Student: The target is a 16S rRNA methyltransferase: MNEHYFSQNPEVEHDFHEIVVELRGRKYIFLTDAGVFSRKRIDRGTELLIKAMQIKLSDKVLDMGCGYGPIGIVAADLALEGQVVMVDINQRAVELAKENLERNCITNARVILSDGFSNVEDKDFDVILMNPPFRAGKKVVYPLIEKSREHLKPGGLLYTVCRTRQGAKSLAKKIEKVFGEVDEVDKGSGYRVYCGIKR

The starting design is an 88-residue minibinder: DEEVERILARLRADLLELIARGGGGIDAEEFERIFKKHLAELERALGSKKKALKVIGKFFRRFVRELGVEEHLLIAKNWREVYKRERQ

Where do they meet?

Tutor: Binder helices 3 and 4 cover a site where the target's nonpolar Val20, Ile29, Leu80 and Cys105 lie among charged residues, including Asp77, Glu81, Glu102 and Arg103. All structures and binding changes here reflect a model's assessment of each interface, not measurements. Each mutant is compared with the parent sequence, the best design so far.

Student: What does R80K do in binder helix 4?

Tutor: Predicted affinity is about the same. Arg80 forms salt bridges with the target's Glu99 and Glu102. Lysine keeps only the Glu102 bridge, so the other seems dispensable. The parent stays.

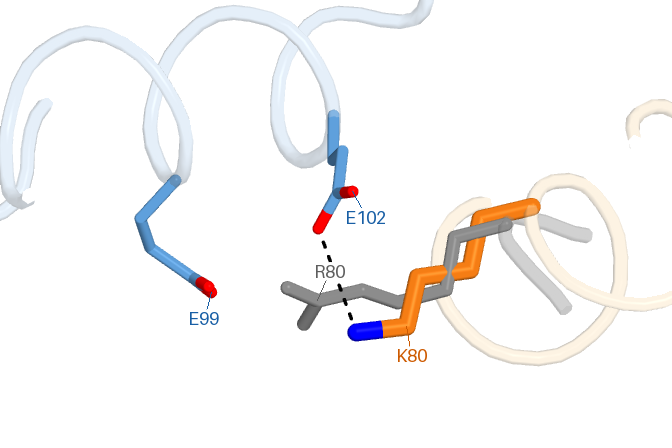
R80K beside target Glu99 and Glu102, with the old side chain gray, the new one orange and target residues blue. Throughout, dashed lines are the polar contacts of just the one model drawn; the text counts only contacts that most of the models share.

Student: And K54R, in helix 3?

Tutor: It ranks level with the parent and is not kept. Lys54 pairs with target Glu81, whereas arginine finds no lasting partner, suggesting that this salt bridge adds little.

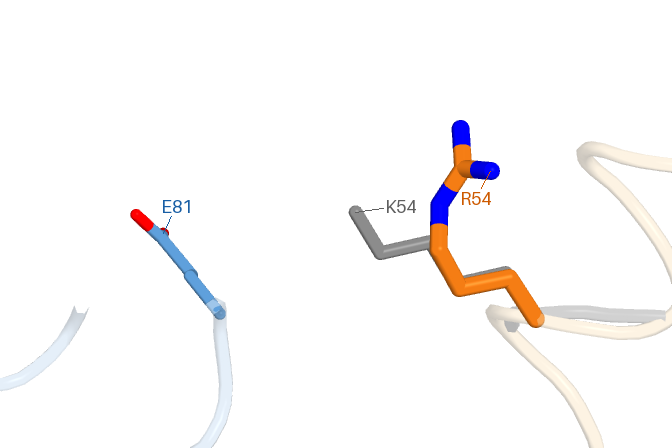
K54R near target Glu81.

Student: What about V64L, H72S and L73Y together?

Tutor: The modelled interface deteriorates sharply. In the parent, Val64 rests on target Cys105, while His72 and Leu73 both contact target Ile29 and Arg103. The mutant cannot be placed reliably, and no one mutation can be blamed.

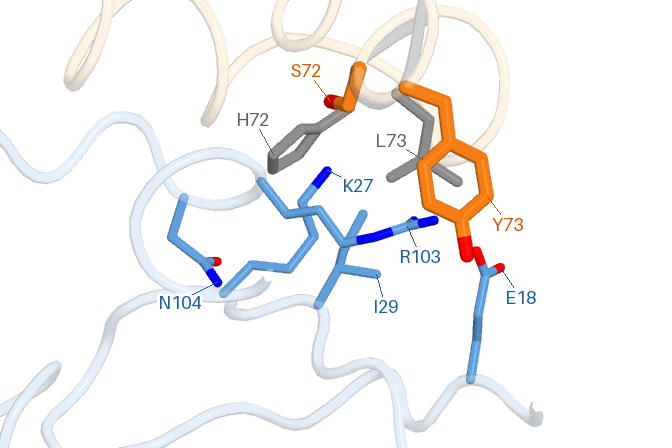
L73Y and H72S overlaid on the parent's pose, near target Lys27, Ile29 and Arg103.

Student: How does V69I fare in helix 4?

Tutor: The ranking hardly moves, so valine stays. Both side chains cover the target's hydrophobic Val20 and Ile29, and one extra carbon appears to fit, although binder His72 loses its hydrogen bond to target Lys27.

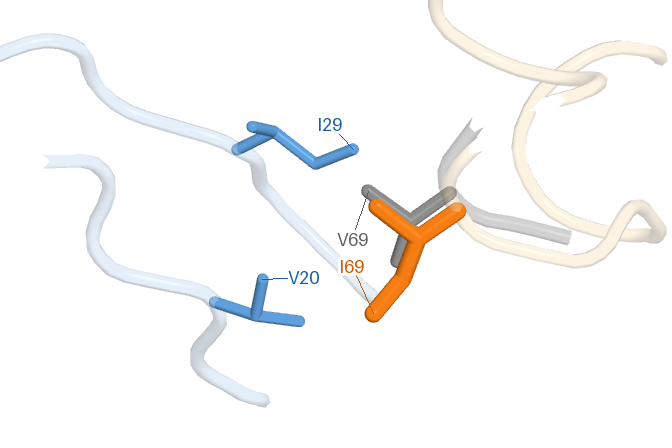
V69I beside target Val20 and Ile29.

Student: Suppose F60Y, R65E and R80N are combined.

Tutor: Predicted affinity is far lower, with no dependable binding arrangement. Phe60 only grazes target Cys105, but Arg65 pairs with target Asp77, and Arg80 with two target glutamates. Losing both positive charges and putting an acid near Asp77 could be costly, though the effects are not separated.

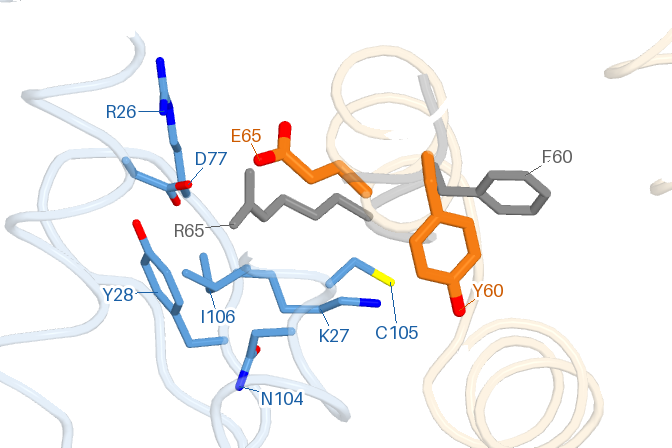
R65E and F60Y overlaid on the parent's pose, near target Tyr28, Asp77 and Cys105.

Student: What happens with R61N, in helix 3?

Tutor: It ranks far worse. Arg61 forms a salt bridge with target Asp77 and hydrogen bonds along the target loop from Cys105 to Asn108. The mutant's placement is uncertain, but asparagine may be too short to span that network.

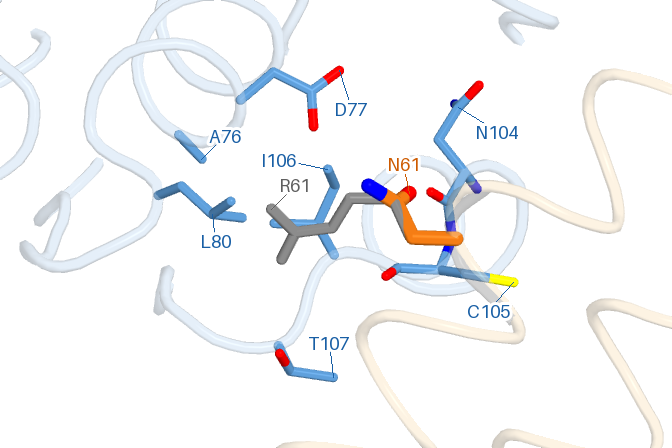
R61N overlaid on the parent's pose, near target Asp77, Cys105 and Thr107.

Student: And R65V, one turn along?

Tutor: That is expected to hurt badly, and no clear complex emerges. Besides pairing with target Asp77, Arg65 lies against Tyr28 and hydrogen bonds to the Lys27 backbone. Valine presumably lacks the reach and polarity to substitute.

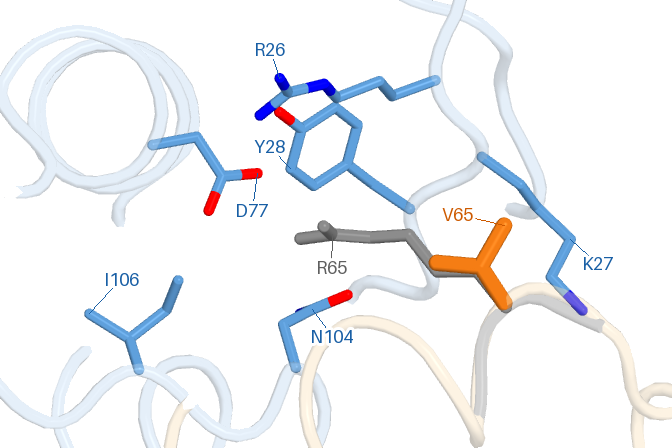
R65V overlaid on the parent's pose, near target Lys27, Tyr28 and Asp77.

Student: What does V69F do?

Tutor: Predicted affinity falls steeply, leaving the new contacts uncertain. Valine and isoleucine both fit against target Val20 and Ile29, so a rigid aromatic ring is probably too bulky there.

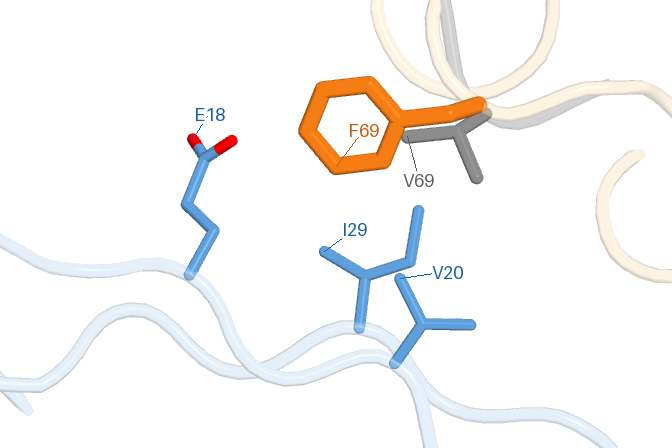
V69F beside target Glu18, Val20 and Ile29.

Student: How about L73F, also in helix 4?

Tutor: This mutant ranks far below the parent and has no convincing placement. Leu73 sits against target Ile29 and Arg103. Phenylalanine is also hydrophobic, which suggests that size or shape is the problem.

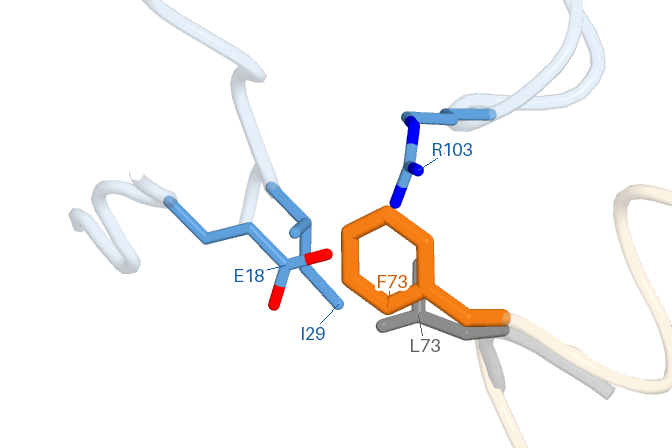
L73F overlaid on the parent's pose, near target Glu18, Ile29 and Arg103.

Student: And V69P?

Tutor: The modelled interface deteriorates greatly, and its geometry is unreliable. Proline may cover target Val20 and Ile29 less well than valine, or its ring may distort the binder's backbone.

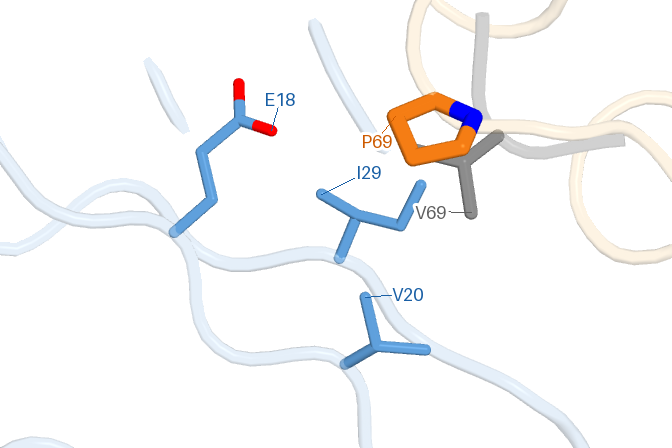
V69P beside target Glu18, Val20 and Ile29.

Student: What comes of H72D, in the same helix?

Tutor: Predicted affinity is much lower. His72 lies against target Lys27 and Ile29, hydrogen bonding to Lys27 and the Arg103 backbone. No trustworthy fit emerges for aspartate. It could attract the lysine, but plausibly loses the ring's packing and cannot donate a hydrogen bond to the backbone.

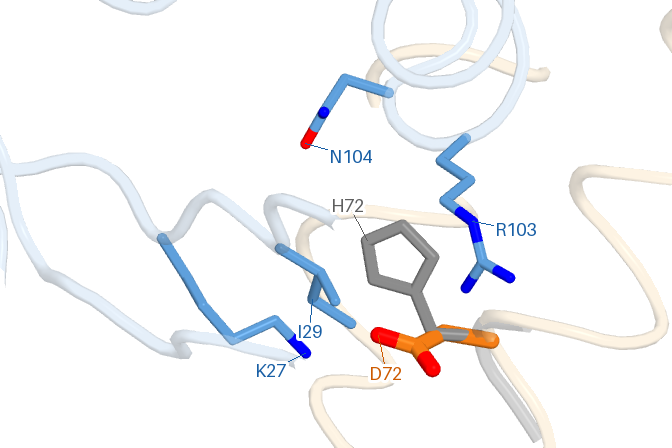
H72D overlaid on the parent's pose, near target Lys27, Ile29 and Arg103.

Student: What about F60A, in helix 3?

Tutor: The modelled interface improves, and this becomes the parent sequence. Phe60 only brushes target Cys105, while Ala60 settles against it, perhaps because less bulk allows a closer approach. However, binder His72 loses its hydrogen bond to target Lys27, and binder Trp79 loses contact with Cys105, so the contacts do not fully explain the gain.

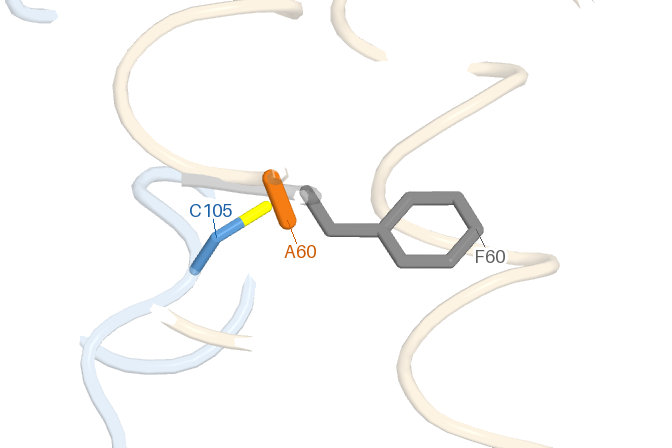
F60A beside target Cys105.

Student: How does V69W fare on that parent?

Tutor: It ranks far worse, with no well-defined complex. Val69 contacts target Ile29 here, and tryptophan, like phenylalanine, probably overfills the space.

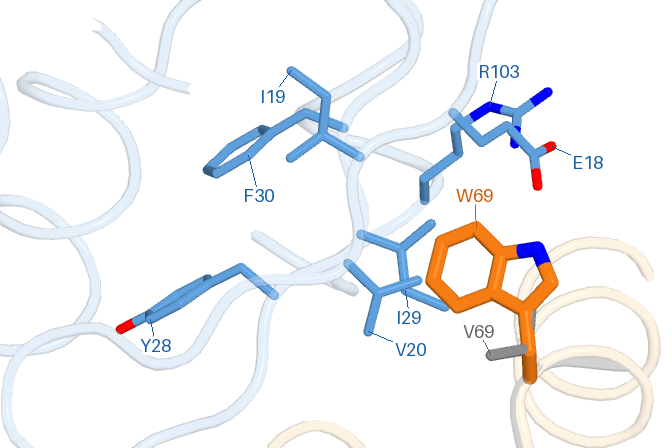
V69W overlaid on the parent's pose, near target Val20, Tyr28 and Ile29.

Student: And E71P, in helix 4?

Tutor: Predicted affinity is essentially unchanged, so Glu71 stays. Neither residue makes a persistent target contact, and the binder apparently tolerates proline here, near the beginning of the helix.

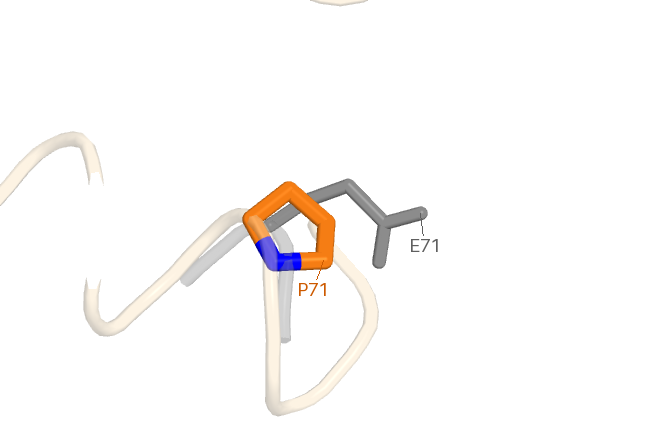
E71P, with no target residue close enough to draw.

Student: What does R61Q do?

Tutor: Predicted affinity is far higher, and the mutation joins Ala60 in the parent sequence. Gln61 gives up the salt bridge to target Asp77 but still lies against Leu80, Cys105 and Ile106. It keeps hydrogen bonds to Asn108 and the Ala76 backbone, and trades the Cys105 backbone for that of Thr107.

Elsewhere, binder Arg62, Val64 and Arg65 gain contacts with target Leu80, Lys27 and Tyr28, respectively, and Arg65 no longer sits near the like-charged target Arg26. Binder Lys54 loses its salt bridge and Ala60 its packing. Since asparagine, one carbon shorter, does poorly on the earlier parent, reach and hydrogen bonding seem to matter more here than charge.

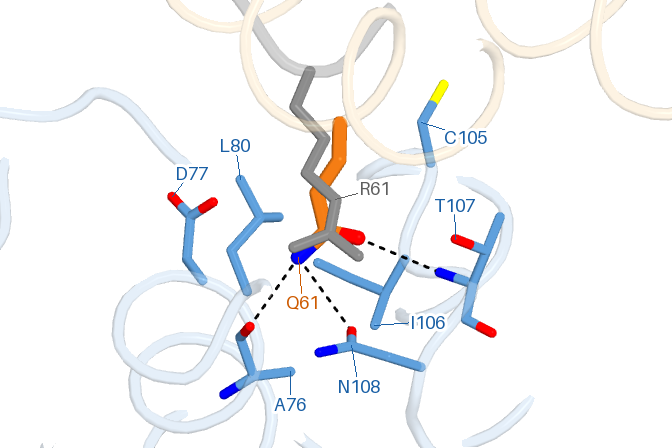
R61Q among target Ala76, Asp77, Leu80 and Cys105 through Asn108.

Student: What if A60F, W79F and R80K come together?

Tutor: The combination is expected to help, and all three are carried forward. In helix 4, Trp79 has no steady target contact in the parent, whereas the smaller Phe79 rests on target Cys105 and Thr107. Binder Gln61 also gains a hydrogen bond to Thr107. The restored Phe60 merely skims Cys105, as Ala60 now does, and Lys80 keeps target Glu102 but loses Glu99. The new ring packing is a plausible cause, but no mutant isolates it.

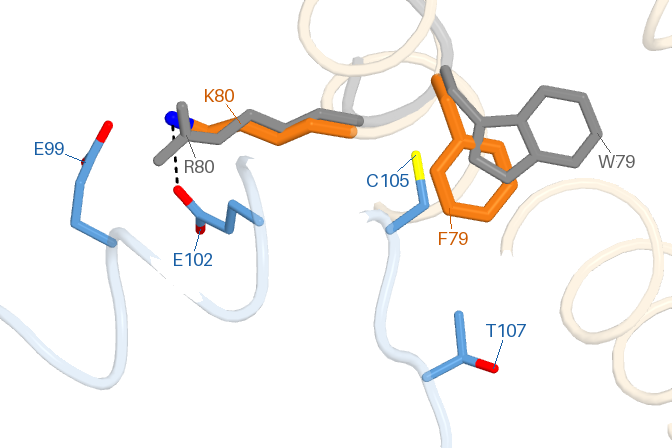
R80K and W79F beside target Glu99, Glu102, Cys105 and Thr107.

Student: What about G57D, R65S and L73Y together?

Tutor: The modelled interface deteriorates severely, leaving no credible arrangement. In the parent, Gly57 in helix 3 scarcely meets target Cys105 and Thr107, Arg65 engages target Arg26, Tyr28, Asp77 and Asn104, and Leu73 covers target Ile29. Shortening Arg65 and enlarging Leu73 both echo earlier losses, but any of the three could contribute.

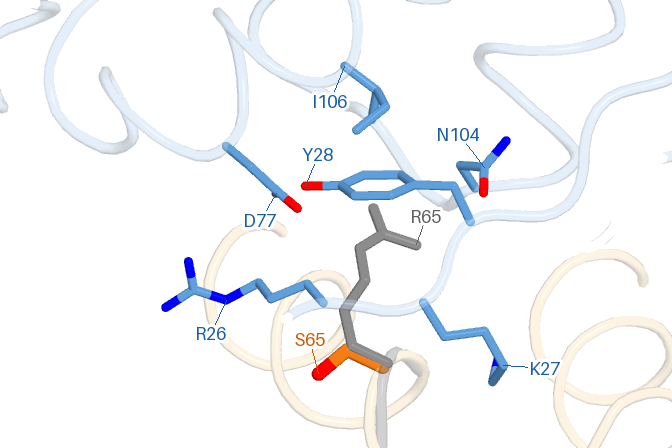
R65S overlaid on the parent's pose, near target Arg26, Tyr28, Asp77 and Asn104.

Student: And K80R?

Tutor: It ranks about the same, so lysine stays. Arginine regains the salt bridge to target Glu99 alongside the one to Glu102, again without evident benefit.

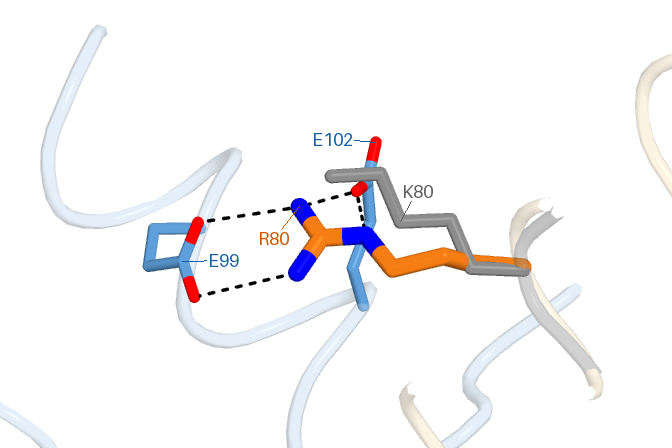
K80R beside target Glu99 and Glu102.

Student: Which design ranks best overall?

Tutor: The one carrying R61Q, W79F and R80K, with Phe60 as at the start. Its interface is confidently modelled, and its predicted affinity is far higher than the starting design's: DEEVERILARLRADLLELIARGGGGIDAEEFERIFKKHLAELERALGSKKKALKVIGKFFQRFVRELGVEEHLLIAKNFKEVYKRERQ

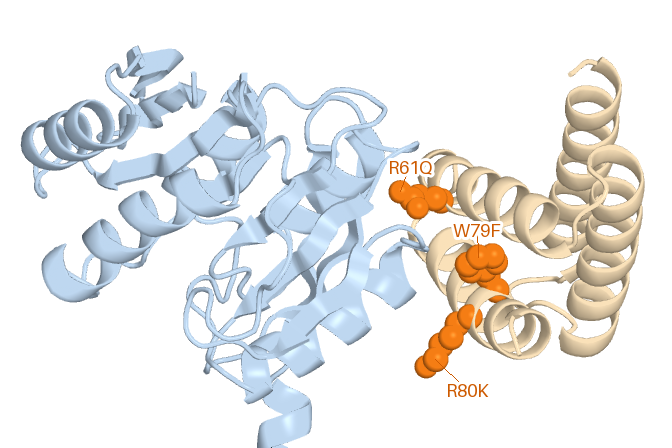
The whole final complex, with the target pale blue, the binder pale orange and side chains that differ from the start as orange spheres.

Student: So what does this target want from a binder?

Tutor: On helix 3, the predictions favor Gln61, a neutral side chain long enough to hydrogen bond with both the target's Ala76 region and its Thr107 loop. They also favor a long, positive Arg65 reaching target Tyr28, Asp77 and Asn104.

On helix 4, they favor valine or isoleucine at 69, histidine at 72 and leucine at 73, all gathered around target Ile29. The best design also sets Phe79 against target Cys105 and Thr107, while either lysine or arginine at 80 serves target Glu102. Binder positions 54 and 71 tolerate the changes tried.

The predictions argue against asparagine at 61, short side chains at 65, aromatics or proline at 69, aspartate at 72 and aromatics at 73. Side-chain fit appears to count for more than an extra salt bridge.